Substitutions in a minibinder against a DUF1844 protein

The target is a DUF1844 domain-containing protein from Actinomycetota, and the sequence used may be a single domain of it.

Target sequence: MSLWTPDGERPVPPKQSTTQPSSSPTAAQAAPQSASVRGQGGAAIEVTPELAEALATAGIDVATLSPEQIAEATQMLAEMGRVRQEMLAVPASEIVANHLMGIYELGAIHLGENPPNFAEATIAIEALRAVLDRLSGKFADAEPVLRQALTQLQQVFVELKEQVEARPGSPADESDDPDA

The site is mostly helical. It runs from a hydrophobic patch around the target's Leu55, Ile60 and Leu65, along a helix bearing Met76, Glu79, Met80 and Met87, to a more polar area around Glu94, Asn98 and Glu105. The binder has 63 residues and meets this surface with two helices, mainly the second.

Starting binder: SIEEIVREFLEAFRRFFRIFEALLESSDGGNPKFVRFLEFIFFQLFDRKYTLFMRKIRKELRQ

This is the structural model for those sequences.
């Protein structure tokens, strides 16, 4: 399993996960033969190969960790693997379409500022357009929704821009900081 | 349903925060590399679960 760590995935995994715990030359590799369970008061938690590799890559000595820390980190890594598999089961175009809706929302957020933030909204609008044009036809049933979203942003942008530029010295001085 | 999708996400979110808080408390003042390691894992896990959650929400809203 390739697990990302703060140091990145390196091709030099120490096979023996840094060091055998020097207090005990226990054959750590023998431990996995069992589901030996936790009946002993929960003190001994076996380190999975996945955790050992991740700790070694991050430069963490497993001997500095409590059994509870090891168990919790092991549980989090297992959940990461399950979520990765779930993402792999989704077509990439559906994930990208989801991110494009987030970019649409970003654009709408900046157009809804008071006053509207056209510079930031332009970033979102251009990103959405660029991806839709480059990947035209790749989004199946999401494509008309995304195209409508782009058109809406473009129309609102233009309408708000005309509205702001038509204000001639503005009774909107009621905006509280015209002097800023 | 939207309500069921939201409930499942909130339950997962509560579990992840409890695990993360317990790890930070047990590592307080102890091993900063381990804390950074857990922070990166936690952030990645949350980000990926949130992406999948939003995909489900948006698909449900289109239907």
């Amino acid at each position: 399993m390739s697990l990302w760590t703060p140091d990145g995935e390196r091709p030099v995994p120490p096979k023996q996960s840094t060091t055998q715990p020097s207090s005990s030359p226990t054959a750590a590799q023998a431990a996995p033969q069992s589901a030996s369970v936790r009946g002993q008061g929960g003190a001994a938690i076996e380190v999975t190969p996945e955790l050992a590799e991740a700790l070694a890559t991050a430069g963490i000595d497993v001997a500095t960790l409590s059994p509870e820390q090891i168990a919790e980190a092991t549980q989090m890594l297992a959940e990461m693997g399950r979520v990765r598999q779930e993402m792999l089961a989704v077509p990439a175009s559906e994930i990208v379409a989801n991110h494009l809706m987030g970019i649409y929302e970003l654009g709408a957020i900046h157009l809804g500022e008071n006053p509207p933030n056209f510079a930031e909204a332009t970033i979102a609008i251009e990103a959405l357009r660029a991806v839709l044009d480059r990947l035209s036809g790749k989004f199946a049933d999401a494509e008309p929704v995304l195209r409508q979203a782009l058109t809406q942003l473009q129309q609102v942008f233009v309408e708000l821009k005309e509205q702001v530029e038509a204000r001639p010295g503005s009774p909107a001085d009621e905006s509280d900081d015209p002097d800023a | 349903s939207i309500e069921e999708i939201v409930r499942e996400f909130l339950e997962a979110f509560r579990r992840f925060f409890r695990i993360f808080e317990a790890l930070l408390e047990s590592s307080d003042g102890g091993n900063p590399k381990f804390v950074r390691f857990l922070e990166f894992i936690f952030f990645q896990l949350f980000d990926r679960k949130y992406t999948l959650f939003m995909r489900k929400i948006r698909k449900e809203l289109r239907q």

All structures and binding changes here are a computer model's predictions, and none is measured. Each step makes substitutions in the reference, meaning the best design so far, and is compared with it.

1. L38N and L52F both fall in the binder's second helix, where Leu38 grazes the target's Ala73 and Met76, and Leu52 rests against Glu86 and Met87. It seems from the prediction that this variant binds far less strongly than the reference, so it is dropped. The model cannot place it reliably. Either a polar Asn by a hydrophobic surface or a bulky ring at 52 could be responsible.

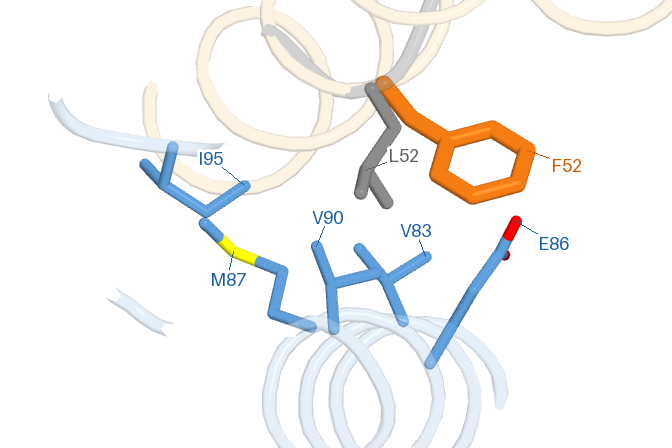
L52F overlaid on the earlier pose near Glu86, Met87 and Val90, with the old side chain gray, the new one orange and target residues blue. The close-ups each come from a single predicted structure, whose polar contacts are dashed; a bond that most other predictions lack is treated as absent in the text.

2. L38F alone replaces the leucine that skims the target's Ala73 and Met76. Predicted binding is steady, and the reference stays. Phe38 lies against Glu72, Ala73 and Met76, and the binder's Ile19 and Phe37 gain contacts, but its Ile41 loses Met76. The ring seems to fit, with gains and losses perhaps cancelling.

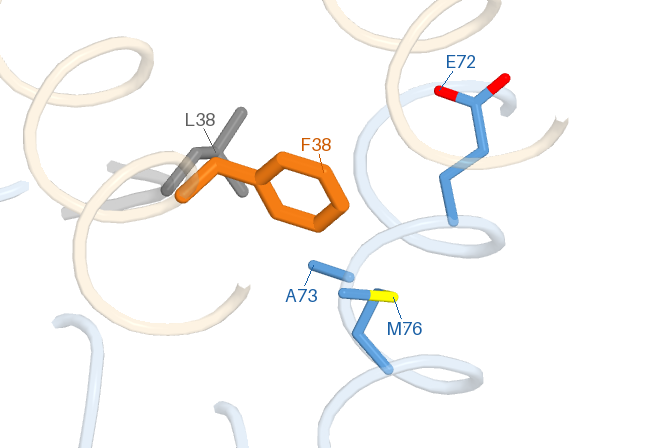
L38F beside the target's Glu72, Ala73 and Met76.

3. I19M and K33A change a first-helix residue touching the target's Met76 and a second-helix residue touching Ile60. Checked in silico, the pair looks like a wash and is not kept. Met19 still meets Met76, while Ala33 hardly reaches Ile60. The long lysine appears dispensable, unless the methionine makes up for its loss.

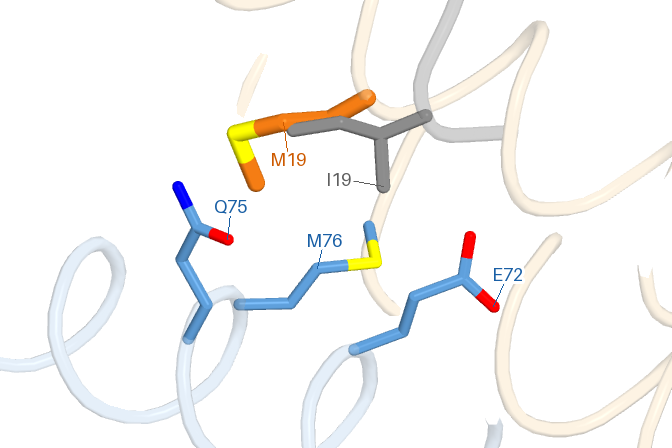
I19M with the target's Glu72, Gln75 and Met76.

4. K59Q removes the charge from a second-helix lysine that forms a salt bridge with the target's Glu94. The variant is predicted to bind much less strongly and is discarded. No dependable pose emerges. Glutamine can hydrogen-bond but cannot form an ion pair, so positive charge near Glu94 probably matters in this design.

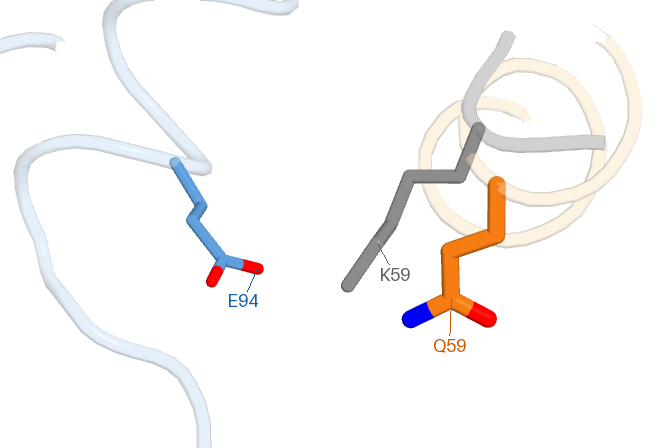
K59Q overlaid on the earlier pose, with the target's Glu94.

5. L52A trims the binder leucine that sits against the target's Glu86 and Met87. For L52A, computed binding is far lower, so Leu52 stays. The model finds no convincing arrangement of the complex. A lone methyl group likely leaves a gap where the leucine covers Met87.

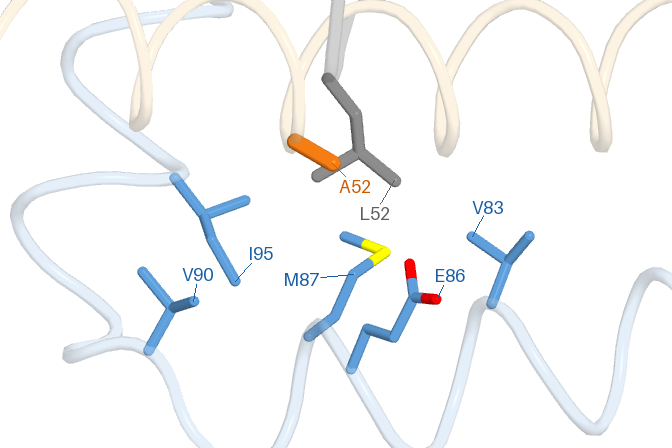
L52A among the target's Val83, Glu86, Met87, Val90 and Ile95.

6. F34Q replaces a ring early in the second helix that contacts the target's Ile60, Leu65, Gln69 and Ala73. In silico this looks like a major downgrade, and it is set aside. The binder's placement becomes uncertain, plausibly because a polar amide cannot cover this largely hydrophobic patch as a broad ring does.

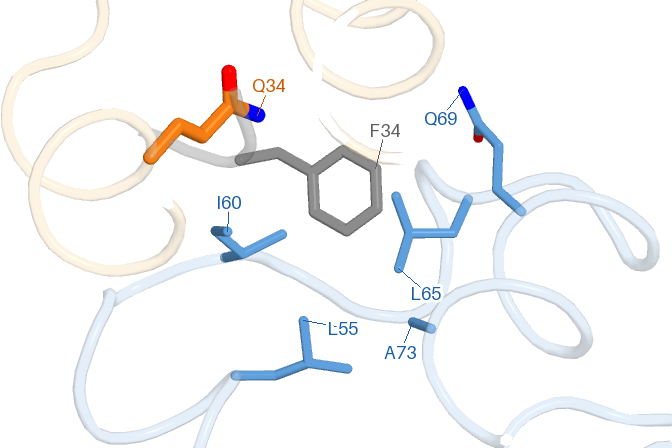
F34Q near the target's Leu55, Ile60, Leu65, Gln69 and Ala73.

7. L52E puts an acid in place of the leucine touching the target's Glu86 and Met87. The model suggests weaker binding, so the reference is unchanged. Again there is no trustworthy pose. Glutamate may be repelled by Glu86 and, like alanine, probably fails to supply leucine's hydrophobic bulk.

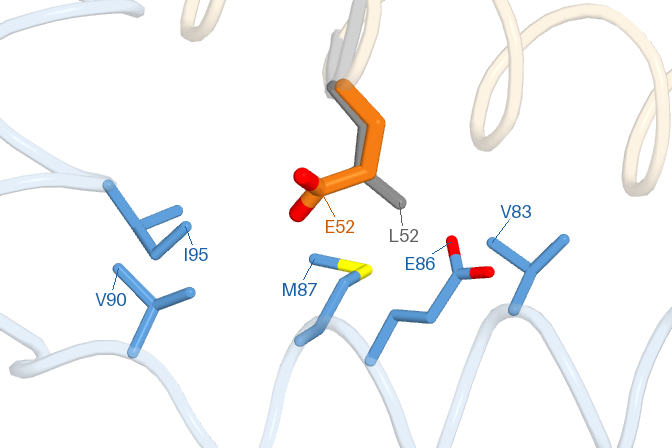
L52E with the target's Glu86, Met87 and neighboring Val83, Val90 and Ile95.

8. K33E reverses the charge of the binder lysine lying on the target's Ile60. Predicted binding is lower, and the substitution is dropped. No reliable pose is available to explain it. Since alanine is tolerated alongside I19M, adding a negative charge against an acidic target may cost more than losing the lysine.

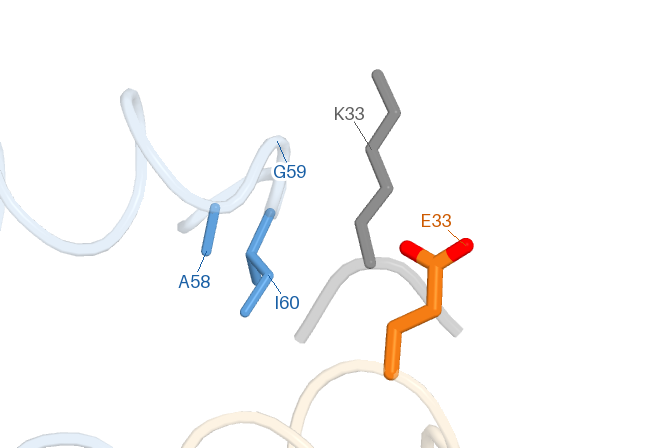
K33E near the target's Ala58, Gly59 and Ile60.

9. R55Y replaces a second-helix arginine that touches the target's Val90 and Asn98 and pairs with Glu94. Computationally it looks like an upgrade, and it becomes the reference. Tyr55 lies against Val90, Glu94 and Asn98, while the binder's Arg62 picks up a salt bridge to Glu94. The likely benefit is a ring covering this surface while another residue supplies the charge.

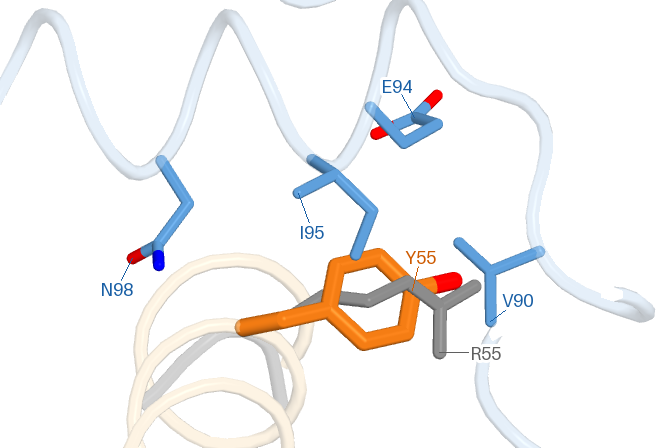
R55Y with the target's Val90, Glu94, Ile95 and Asn98.

10. F37V and K56R both alter the second helix, where Phe37 covers the target's Ala54, Leu55, Ala58 and Ile60, and Lys56 only brushes Glu86. This variant is expected to bind far less strongly and is not kept. It cannot be positioned with confidence. Losing the ring is the likelier cause, given how mild Lys to Arg is, but the two are not separated.

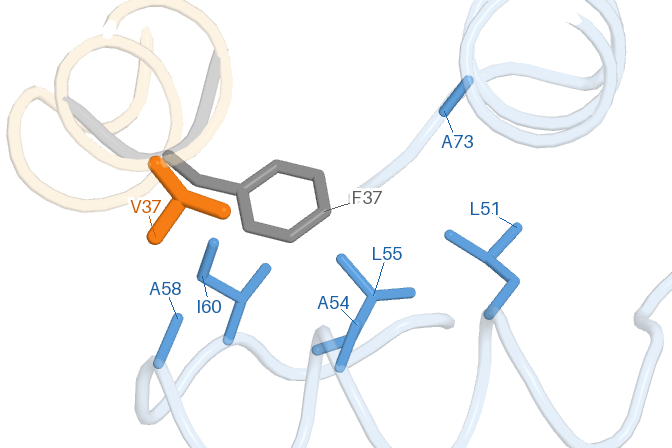
F37V overlaid on the earlier pose near the target's Leu51, Ala54, Leu55, Ala58 and Ile60.

11. L38I and L45I swap two second-helix leucines for their isomer. Leu38 grazes the target's Met76, and Leu45 contacts Glu79, Met80 and Val83. For this pair, modelled binding is higher, and both carry forward. Ile38 now sits properly against Met76, and Ile45 meets Met76, Glu79 and Met80. The binder's Phe16 also reaches Met76, its Arg48 reaches Val83, and its Ser27 hydrogen-bonds to Gln69. A closer fit around Met76 may explain the gain, though neither substitution can claim it alone.

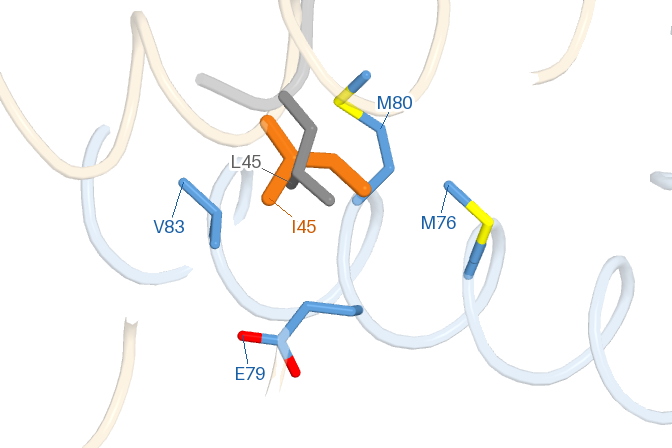
L45I with the target's Met76, Glu79, Met80 and Val83.

12. K33N and F34I change neighbors: Lys33 touches the target's Ile60, and Phe34 spans Leu55, Ile60, Leu65, Gln69 and Ala73. Checked in silico, this looks like a large downgrade, so both are dropped. Asn33 scarcely meets Ile60, and Ile34 keeps only Ile60 and Leu65. Together with F34Q, this suggests that position 34 needs the ring's reach as well as its hydrophobicity, although Asn33 may contribute.

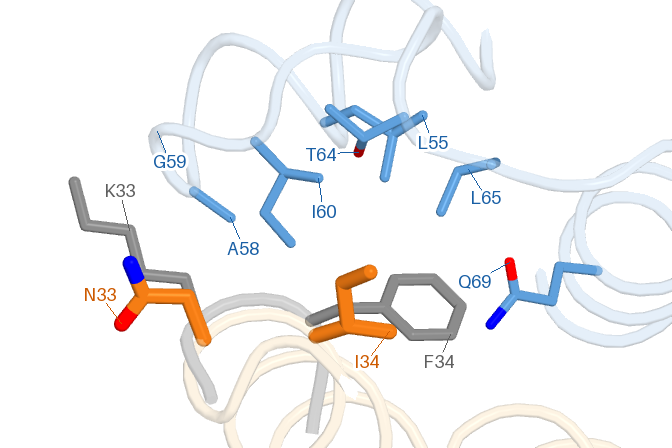
F34I and K33N near the target's Leu55, Ile60, Leu65 and Gln69.

13. L23A shortens a first-helix leucine that contacts the target's Gln69, Glu72 and Met76. The model indicates stronger binding, making this the new reference. Ala23 retains only Glu72, and the binder's Phe34 loses Ile60. However, the binder's Phe20 gains Met76, its Ala22 meets Glu72, and its Ser26 hydrogen-bonds to Glu72. A smaller side chain probably lets the first helix settle closer.

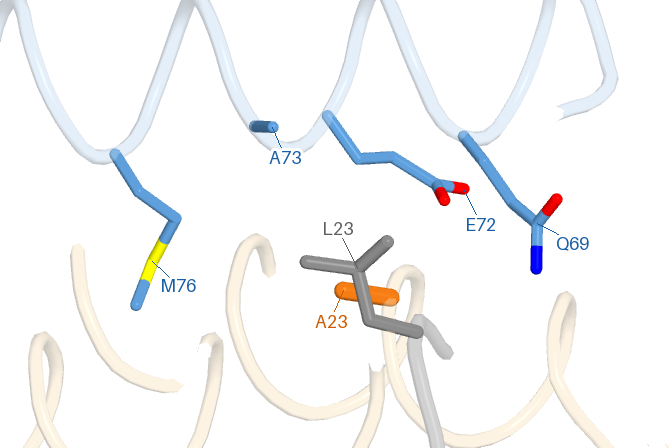
L23A with the target's Gln69, Glu72, Ala73 and Met76.

14. I19M and Y55R replace the isoleucine on the target's Gln75 and Met76 and the tyrosine on Val90, Glu94 and Asn98. Computed binding is steady, so the reference stands. Met19 extends to Glu79, and Arg55 regains its salt bridge to Glu94 as the binder's Arg62 loses its own. Given step 9, a helpful methionine could be offsetting the loss of tyrosine.

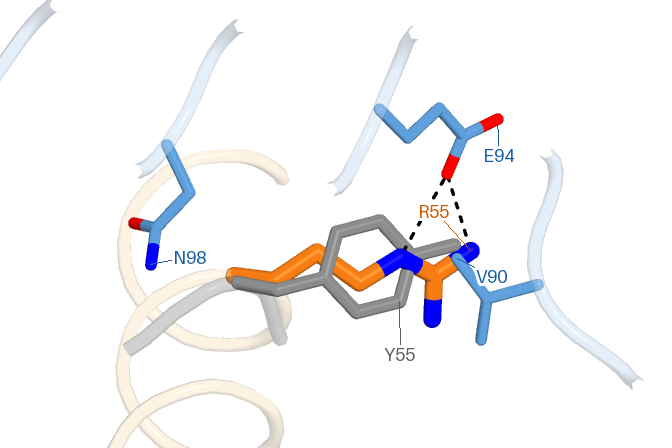
Y55R with the target's Val90, Glu94 and Asn98.

15. R36A removes a second-helix arginine that has no consistent contact with the target. In silico it looks like a wash and is not adopted. Ala36 makes no lasting contact either, as fits a position outside the interface.

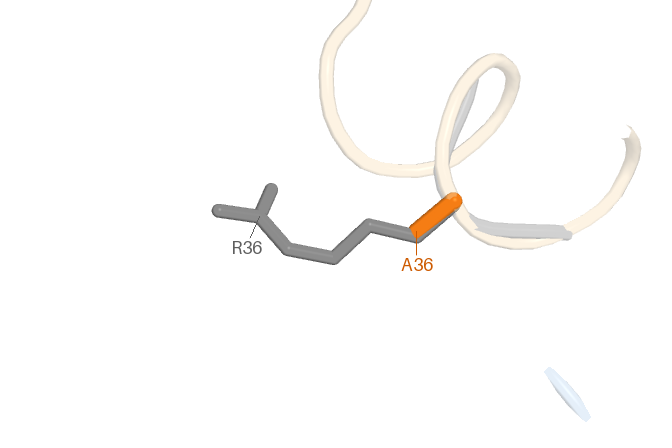
R36A, with no target residue close enough to draw.

16. I19M and I41L change the first-helix isoleucine on the target's Gln75 and Met76 and the second-helix isoleucine on Met76. This variant is predicted to bind more strongly and becomes the reference. Met19 adds Glu79, and Leu41 adds Leu77. The binder's Ser26 trades its hydrogen bond to Glu72 for contacts with Glu68 and Gln69. Both new side chains seem to reach further around Met76, but their shares of the gain are unknown.

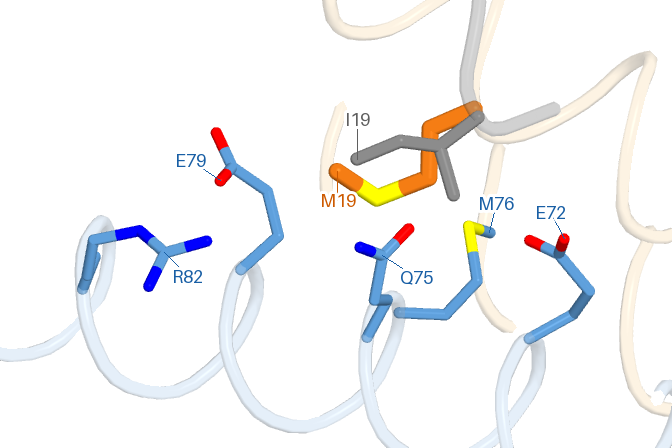
I19M with the target's Glu72, Gln75, Met76, Glu79 and Arg82.

17. M19I and F37V replace the methionine on the target's Gln75, Met76 and Glu79 and the ring on Leu51, Ala54, Leu55, Ala58 and Ile60. For this pair, expected binding is lower, and neither is kept. Ile19 holds only Gln75, and Val37 only Ile60. Valine looks too short for the patch, consistent with step 10, although undoing Met19 may also hurt.

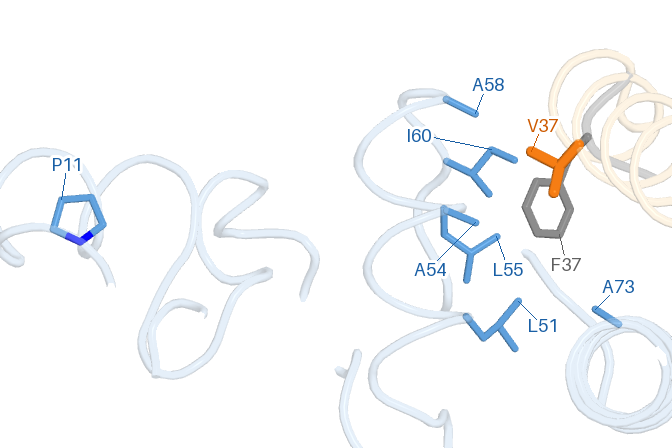
F37V near the target's Leu51, Ala54, Leu55, Ala58 and Ile60.

18. F16Y and K49W change residues on opposite binder helices that both touch the target's Glu79, with Lys49 forming a salt bridge. Computationally this looks like a severe downgrade, so it is discarded. Tyr16 gains a hydrogen bond to Glu79, but Trp49 contacts Val83 instead, and the binder's Arg62 loses a salt bridge to Asp141. The lost ion pairs plausibly outweigh the new bond, though neither substitution is tested alone.

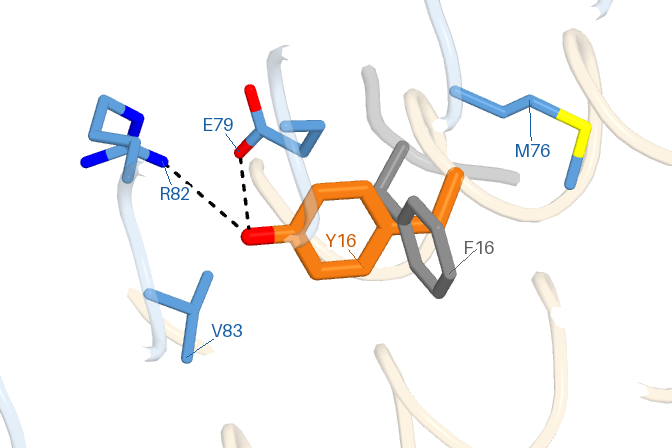
F16Y with the target's Met76, Glu79, Arg82 and Val83.

The best design overall comes from step 16 and carries I19M, L23A, L38I, I41L, L45I and R55Y. It is predicted to bind far better than the start, with a confidently modelled interface.

Final binder: SIEEIVREFLEAFRRFFRMFEAALESSDGGNPKFVRFIEFLFFQIFDRKYTLFMYKIRKELRQ

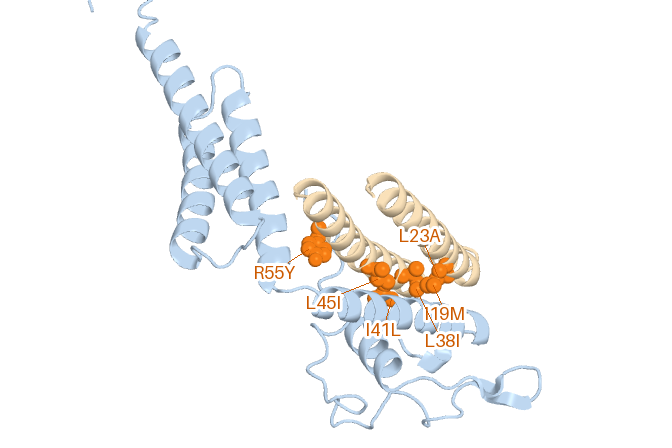
The final complex, with the target pale blue, the binder pale orange and the side chains that differ from the start as orange spheres.

For this target, the predictions favor large rings at binder positions 34 and 37, covering the patch from the target's Leu51 to Ala73. Around the target's Met76 and Met80, they favor aliphatic side chains, namely Met19, Ile38, Leu41 and Ile45, with a small Ala23 facing Glu72. Further along, they favor Leu52 against Met87 and Tyr55 against Val90 and Glu94.

The site's acids appear to want positive partners: the binder's Lys49 for Glu79, Arg58 for Glu105, and Arg62 for Glu94 and Asp141, although those arginines are never varied. The binder's Lys59 is also worth keeping, since replacing it is costly early on, even though its salt bridge is absent from the final model. Position 36 seems free to vary. The predictions argue against smaller or polar residues at 34 and 52, an acid at 33 and, on evidence from paired substitutions only, valine at 37 or tryptophan at 49.